User: The target is a VapC family toxin from a Brucella type II toxin-antitoxin system, and the binder is a nanobody. What site does it cover?

Target: MTTFVDTNILLCMSNPNEEHHQWAIDEFIKCKEAGPTVICDIVYSEFSVGMKNKSDVDTAISAFSVDRLPYTDDALFNAGKVFQIYRHKHKGQKTNVLPDFMIGAIASFHGIPLMTLNKKDYTKYFPALKIICPTK

Starting nanobody: EVQLVESGGGLVQTGDSLRLSCAASGSDIDRYLTAWFRQAPGKQRELVARVLGKDSTAYADFAKVRFTISRDTAKQTVYLQMSSLRPEDTAVYYCAVLQPYPVYWGQGTQVTVSS

The predicted pose of the binder on its target:
């Protein structure tokens, strides 16, 4: 069983001071035992924000043993339509949620569970998406 | 600040064993992802082995049978035990500690395996 990994999981596993650090490591290991772990281009880009250079990003991804899953046009289109629905309900007041919709759309399109710290970002707009998150 | 110093490389013959050491200072290595990478001439740097969390290990396919990663938390040292060495294992071996903001690297130690 393949697991899709959100950016906040990679950051959380990397920093022992994170509230959910140990949960993220333990759960990631369980997911790796069950099958491949994958990230999308948006996760790569978001993870890169604090890195000095690309080779450090590639090093970390290699060391976590996560694989890259490319986008399809269907997943990209669905992300756009979910964002359109969001903007209609919120009258365009928040525009910074598109990356989350792109992450949710590719995981939902492939029917792959998403491991994340923030299930609220996904449950409303991707109700069929299985989410792996800490309790409480 | 994290500092990493590798040692234990050298010239050996096919079939020999080596243990590489990576002494860490400024980090609690049992709390961070620690790894060995290698870079052969003309090749890209590649993962050899890593430890995630307390004791979760993973190995590249070429390393699964012949190499063992371990840590000694009292000495703050990461090891790579290499056995049944082959000429294709010739590379500079680097240790890394992944606080991905930043990634810390050692200077590398050369391993040369003659036929």
């Amino acid at each position: 069983m393949t697991t899709f990994v959100d950016t906040n999981i990679l950051l959380c596993m990397s920093n022992p001071n994170e509230e959910h650090h140990q949960w993220a490591i333990d759960e990631f290991i369980k997911c790796k035992e069950a099958g491949p772990t994958v990230i999308c281009d948006i996760v790569y880009s978001e993870f890169s924000v604090g890195m000095k250079n690309k080779s450090d990003v590639d090093t970390a991804i290699s060391a976590f043993s996560v694989d890259r899953l490319p986008y399809t046009d269907d997943a990209l289109f669905n992300a756009g339509k979910v964002f359109q629905i969001y903007r209609h309900k919120h009258k365009g007041q928040k525009t910074n949620v598109l990356p989350d919709f792109m992450i949710g759309a590719i995981a939902s399109f492939h029917g792959i569970p998403l491991m994340t710290l923030n299930k609220k970002d996904y449950t409303k707009y991707f109700p069929a998406l299985k989410i792996i998150c800490p309790t409480k | 600040e994290v500092q990493l110093v590798e040692s234990g490389g050298g010239l050996v013959q096919t079939g020999d064993s080596l243990r590489l050491s990576c002494a860490a200072s400024g980090s609690d290595i049992d709390r961070y992802l620690t790894a060995w990478f290698r870079q052969a001439p003309g090749k890209q740097r590649e993962l050899v082995a890593r430890v995630l969390g307390k004791d979760s290990t993973a190995y590249a396919d070429f390393a699964k049978v012949r190499f063992t990663i371990s840590r000694d938390t009292a000495k703050q040292t990461v090891y790579l035990q290499m056995s049944s060495l082959r000429p294709e294992d010739t590379a500079v071996y680097y240790c890394a500690v992944l606080q991905p903001y930043p990634v810390y690297w050692g200077q590398g130690t050369q391993v040369t395996v003659s036929s």

Advisor: A mostly helical surface, including the target's hydrophobic Ile25, Phe28, Ala63 and Phe64, bordered by loop residues such as Pro16 and Ser65. All structures and binding effects here are computed predictions, not measurements. Numbering is sequential along each chain and follows no antibody scheme.

User: Rate S56L: helps, hurts, or neutral?

Advisor: It hurts predicted binding badly. Ser56 in the binder's CDR2 rests against target Ile29. Leucine looks like a natural partner for isoleucine, yet no reliable complex emerges, perhaps because the larger side chain lacks room.

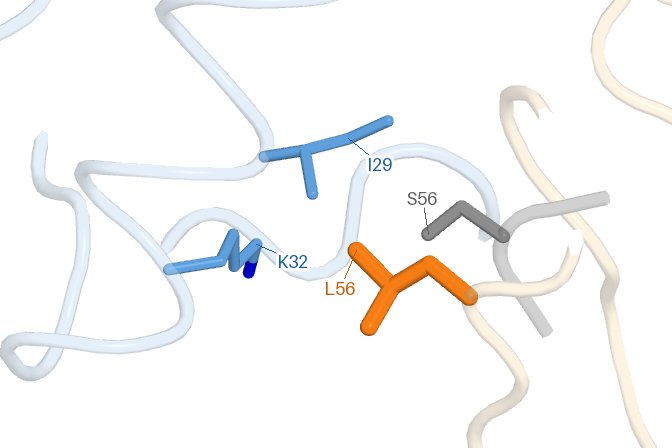
S56L beside target Ile29 and Lys32, with the old side chain gray, the new one orange and target residues blue. Throughout, dashed lines are the polar contacts of just the one model drawn; only those that persist from model to model count as bonds in the text.

User: Does R50M do anything to binding at all?

Advisor: Yes, it is predicted to weaken it greatly. Arg50 in CDR2 hydrogen-bonds to the backbone of target Ala63. Methionine is also long but cannot donate that bond, which may be why the nanobody's placement becomes uncertain.

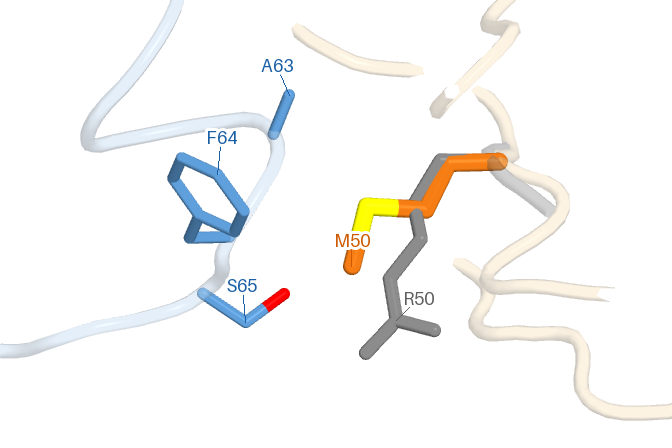
R50M laid onto the earlier design's pose, with target Ala63, Phe64 and Ser65.

User: Classify the effect of L33R on affinity: enhancing, neutral, or detrimental?

Advisor: Strongly detrimental, as modelled. Leu33 in CDR1 lies against target Ala63 and Phe64, and the arginine variant has no convincing bound arrangement. Burying a charge on that hydrophobic patch is probably costly.

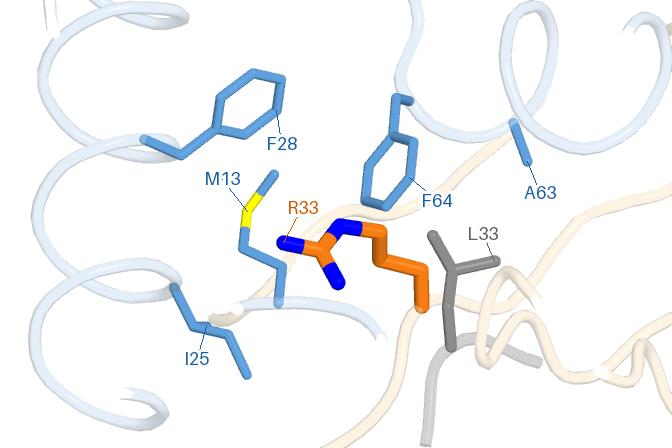
L33R with target Met13, Ile25, Phe28, Ala63 and Phe64.

User: Is L52V something I'd regret ordering?

Advisor: Probably; predicted binding gets far worse. Leu52 in CDR2 meets target Ile25 and Phe28, while with valine the complex cannot be placed with confidence. Valine is hydrophobic too, but shorter and branched nearer the backbone, so it may not reach them.

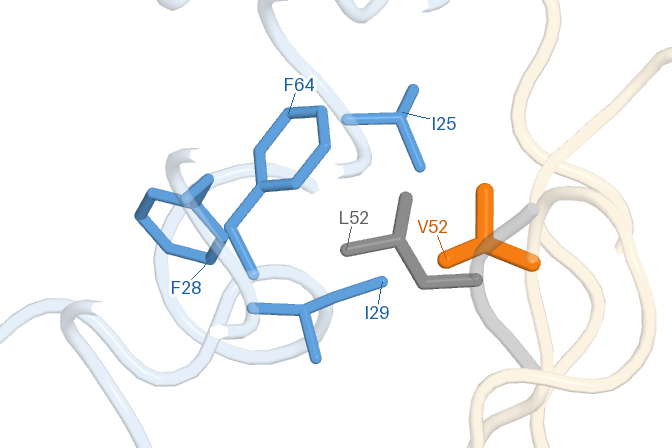
L52V with target Ile25, Phe28, Ile29 and Phe64.

User: Quick question: does Y32W make the nanobody bind better?

Advisor: No, computed binding stays about the same. Tyr32 in CDR1 touches target Pro16. The broader tryptophan also covers target Ser14 and Asn15, and binder Leu52 picks up target Phe64, but the extra contact brings no clear benefit. The starting sequence remains the working design.

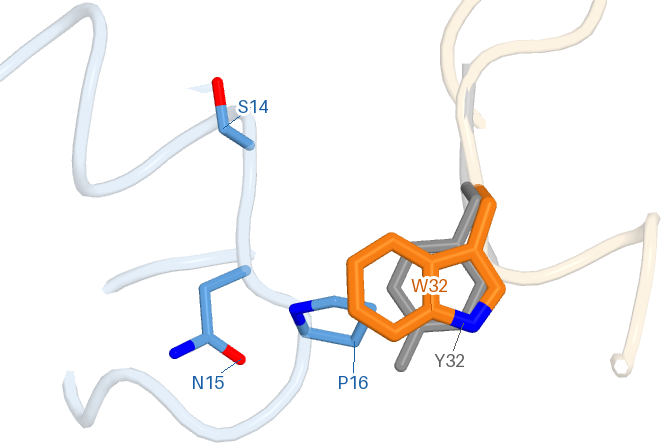
Y32W with target Ser14, Asn15 and Pro16.

User: Does A58F help, hurt, or leave things unchanged?

Advisor: It helps predicted binding. Ala58 in CDR2 only grazes target Ser65, whereas phenylalanine lies against both Ser65 and Lys32. Binder Arg50 also gains a hydrogen bond to that serine. The ring plausibly fills space beside the lysine's hydrocarbon stem and steadies the arginine. A58F enters the working design.

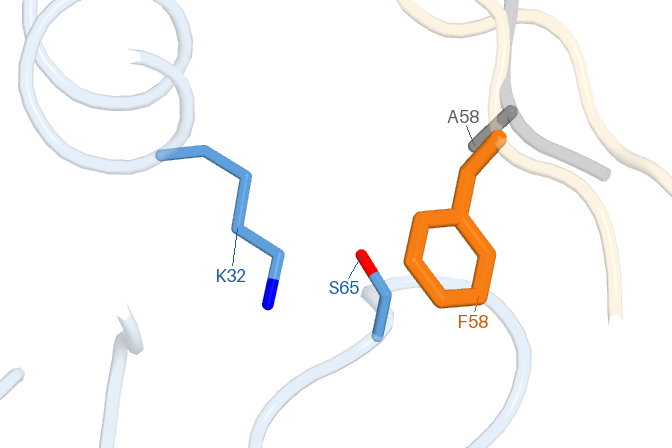
A58F with target Lys32 and Ser65.

User: Does P100V do anything to binding?

Advisor: Not really, it is predicted to be neutral. Pro100 in CDR3 contacts target Ser14, Phe47 and Met51, and valine, similarly small and nonpolar, meets the same residues. The working design keeps proline.

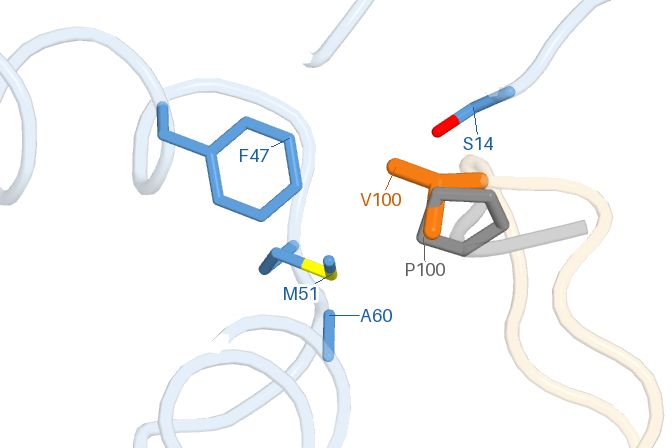
P100V with target Ser14, Phe47, Met51 and Ala60.

User: Classify D30G+Y101L: enhancing, neutral, or detrimental?

Advisor: Enhancing, in the predictions. Position 30 in CDR1 makes no lasting target contact as aspartate or glycine. In CDR3, Tyr101 touches target Leu11, Gly50 and Met51 and hydrogen-bonds to the backbone of Phe47. Leucine keeps that packing and trades the bond for nonpolar contact with Phe47.

Nearby, binder Leu52 and Leu98 gain target Phe64, Leu98 leaves Ala63, and binder Pro100 moves from target Ser14 and Met51 to Asn15. Leucine may suit this greasy patch better, but neither substitution is tested alone, so neither earns the credit. Both are carried forward.

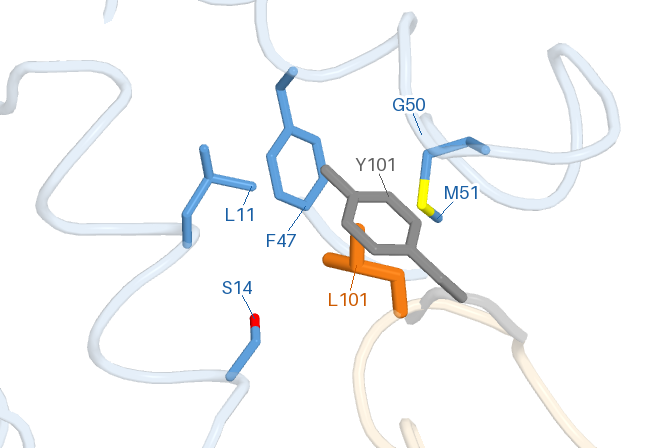
Y101L with target Leu11, Ser14, Phe47, Gly50 and Met51.

User: Would I regret ordering P100V on this background?

Advisor: Probably; modelled binding gets worse. Binder Pro100 now sits against target Asn15. Valine keeps that contact and adds a backbone-to-backbone hydrogen bond with target Ser14, so the contacts do not explain the decline. Proline stays.

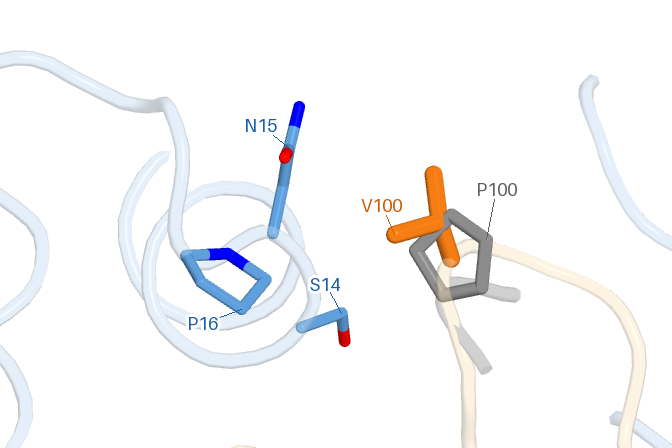
P100V with target Ser14, Asn15 and Pro16.

User: Quickly, does L33P+P100E improve binding?

Advisor: No, it is expected to bind far worse. At binder position 33, proline keeps target Phe64 but loses Ala63. At 100, glutamate gives up target Asn15 and only brushes Ser14 and Pro16. Binder Leu52 gains target Ile29, but binder Leu47 and Arg50 both let go of Ala63, backbone hydrogen bond included. Loosening around Ala63 is a likely cause, though either substitution could be responsible.

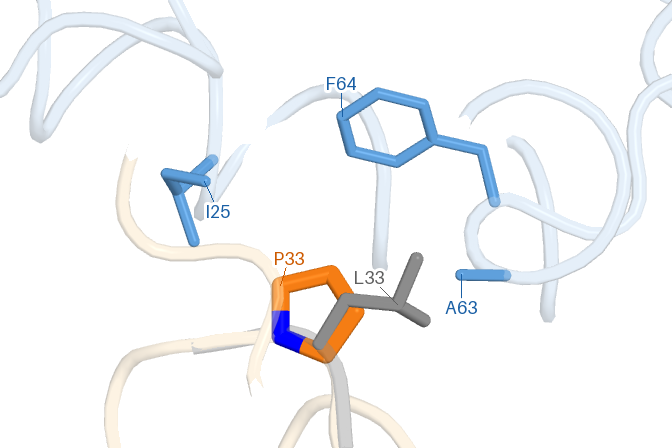
L33P, with the old binder laid onto the new pose, beside target Ile25, Ala63 and Phe64.

User: Rate R50F: helps, hurts, or neutral?

Advisor: It hurts severely in the prediction. Binder Arg50 hydrogen-bonds to target Ser65 and the Ala63 backbone, while phenylalanine only presses against Ile29, Lys32, Ala63 and Phe64. Binder Leu52 loses target Phe28 and Phe64, and framework Phe37 shifts from target Thr59 to Ala63. New hydrogen bonds, from binder Arg31 to target Asn17 and from the binder's Lys54 backbone to target Gln22, apparently do not compensate. As with methionine, nonpolar bulk seems a poor replacement for arginine's bonds.

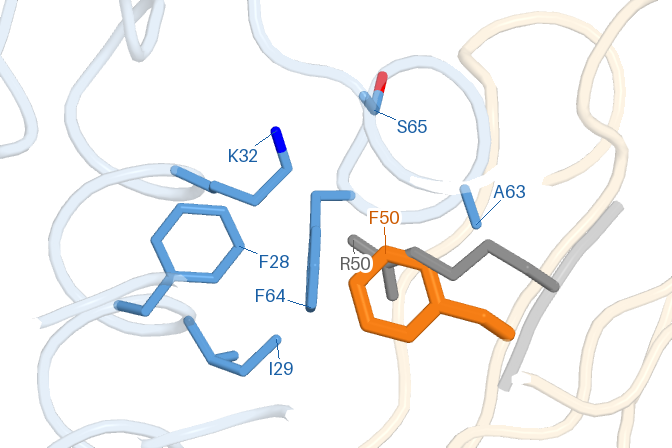
R50F with target Phe28, Ile29, Lys32, Ala63, Phe64 and Ser65.

User: Does R31I affect binding at all?

Advisor: Yes, it sharply weakens predicted binding. Arg31 in CDR1 leans on target Pro16, and so does isoleucine. The substitution removes a charge and adds branching near the backbone, but the contacts leave the loss unexplained.

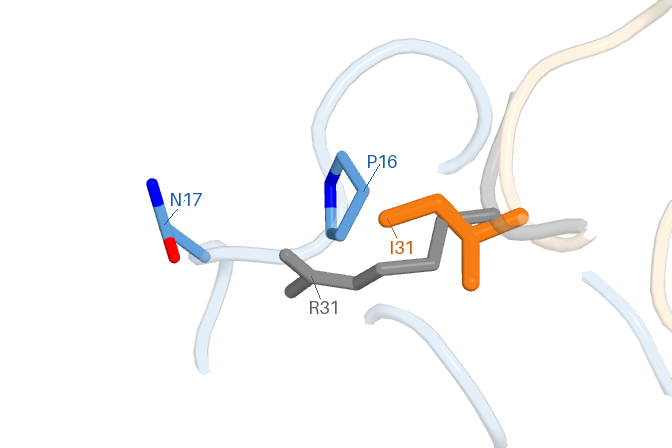
R31I with target Pro16 and Asn17.

User: Is R31L+F58V enhancing, neutral, or detrimental?

Advisor: Very detrimental to computed affinity. Leucine at binder position 31 still meets target Pro16. Valine at 58 loses target Lys32 and scarcely reaches Ser65. Binder Arg50 also loses its bond to Ser65, and binder Leu52 its contact with target Phe64. The contacts gained with A58F are undone, although R31I suggests that position 31 could share the blame.

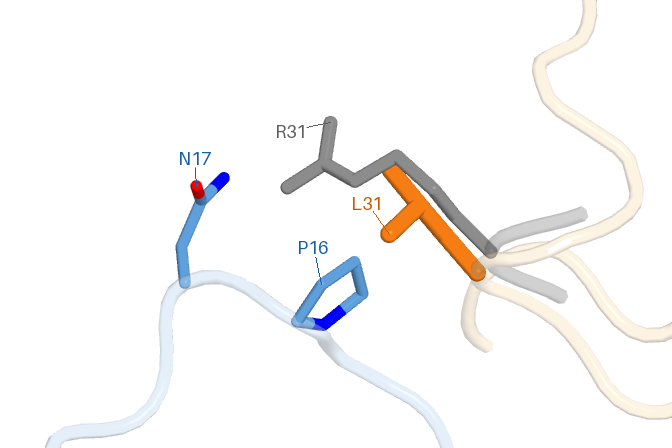
R31L with target Pro16 and Asn17.

User: Is F58W+L101Y an order I'd regret?

Advisor: Probably; predicted binding gets worse. Tryptophan at binder position 58 keeps target Lys32 and Ser65. Tyrosine at 101 keeps target Leu11, Gly50 and Met51, but loses leucine's contact with Phe47 without recovering its earlier hydrogen bond. Binder Arg31 gains a bond to target Asn17, and binder Leu98 regains Ala63. Losing Phe47 may matter, but the two effects cannot be separated, and neither substitution is kept.

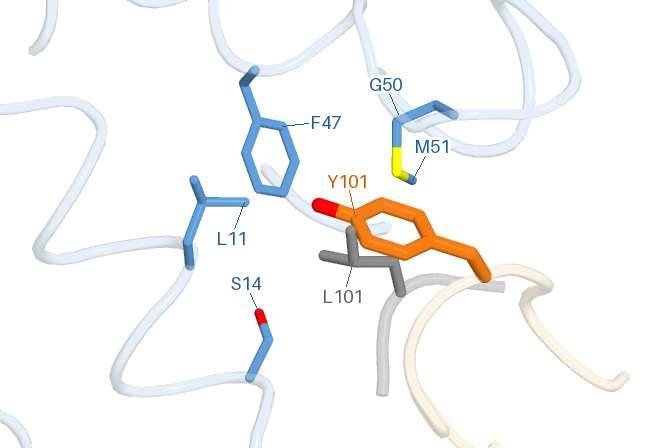
L101Y with target Leu11, Ser14, Phe47, Gly50 and Met51.

User: Quick question: does P102T make it bind better?

Advisor: Yes, modelled binding goes up. Pro102 in CDR3 has no consistent target contact, while threonine lightly touches target Lys52 and Asp56, and binder Leu101 loses target Met51. Such faint contacts hardly explain the gain. A small polar side chain may suit those charged neighbours, or removing proline may relax the loop. P102T joins the working design.

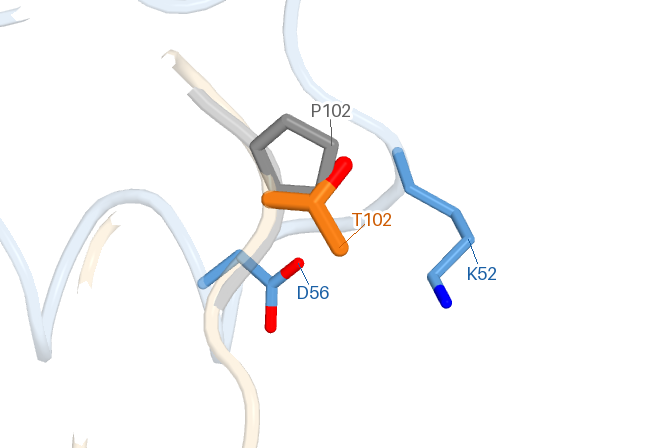
P102T with target Lys52 and Asp56.

User: How does R31S rate: helpful, harmful, or neutral?

Advisor: Neutral, by prediction. Binder Arg31 rests on target Pro16, whereas serine just skims Pro16 and His21. Arginine therefore seems dispensable, and the earlier trouble may come from putting a branched hydrophobic residue here. The working design retains Arg31.

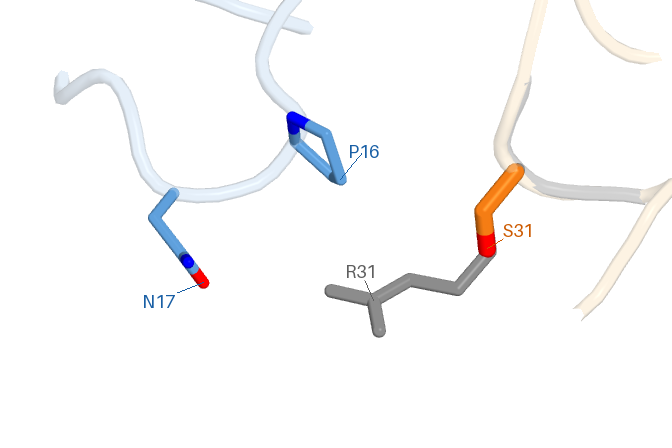
R31S with target Pro16 and Asn17.

User: With Thr102 in the binder, does P100V do anything?

Advisor: Not really, expected binding is about the same. Like proline, valine touches target Asn15. Its backbone also hydrogen-bonds with target Ser14, and binder Leu101 recovers target Met51. Those gains may be offset by losing proline's rigidity, and the substitution is not kept.

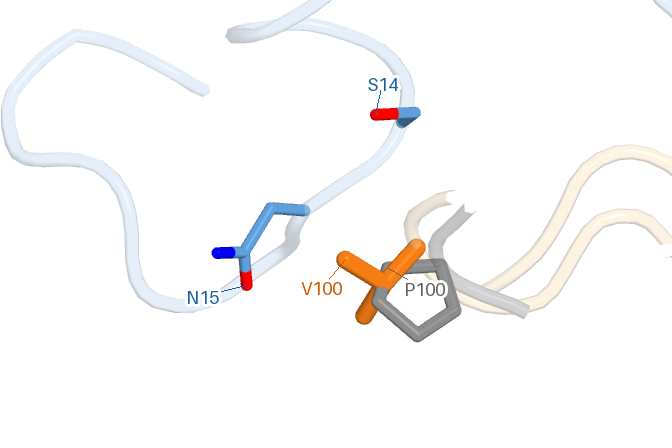
P100V with target Ser14 and Asn15.

User: Classify R50Y: enhancing, neutral, or detrimental?

Advisor: Heavily detrimental, as computed. Binder Arg50 lies against target Ala63 and bonds to its backbone and to Ser65, while the tyrosine variant yields no trustworthy complex. Tyrosine can donate a hydrogen bond, but its rigid ring probably cannot reproduce arginine's geometry.

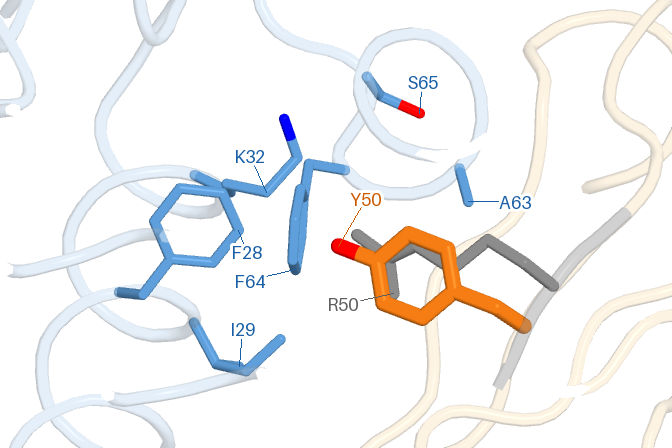
R50Y with target Phe28, Ile29, Lys32, Ala63, Phe64 and Ser65.

User: Which design comes out best overall?

Advisor: The one carrying D30G+A58F+Y101L+P102T. It is predicted to bind far better than the start, with a confidently modelled interface.

Its sequence: EVQLVESGGGLVQTGDSLRLSCAASGSDIGRYLTAWFRQAPGKQRELVARVLGKDSTFYADFAKVRFTISRDTAKQTVYLQMSSLRPEDTAVYYCAVLQPLTVYWGQGTQVTVSS

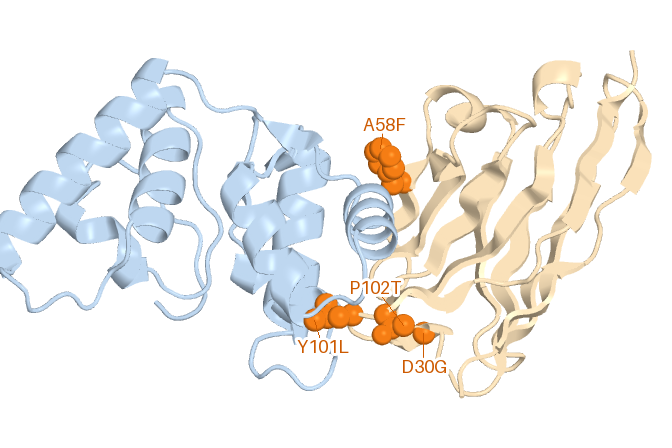
The whole final complex, with the target pale blue, the binder pale orange and side chains that differ from the start as orange spheres.

User: What does this target want from a binder?

Advisor: The predictions favor a hydrophobic interface with a polar anchor. The anchor is binder Arg50, bonded to target Ser65 and the Ala63 backbone. Around it, they favor Leu33 on target Ala63 and Phe64, Leu52 on target Ile25, Phe28 and Phe64, a small Ser56 beside target Ile29, and Phe58 against target Lys32 and Ser65.

In CDR3 they favor Leu101 on target Leu11, Phe47 and Gly50, though it arrives together with Gly30, and threonine over proline at 102. Binder Phe37, Leu47, Leu98, Val103 and Trp105 cover the target stretch from Asp56 to Phe64, but their alternatives are untested.

The predictions argue against methionine, phenylalanine or tyrosine at binder position 50, arginine at 33, valine at 52, leucine at 56 and the L33P+P100E pair. Position 31 appears best kept polar, and valine at 100 is neutral at best. Added contacts, as with Trp32 or Val100, do not by themselves mean better predicted binding.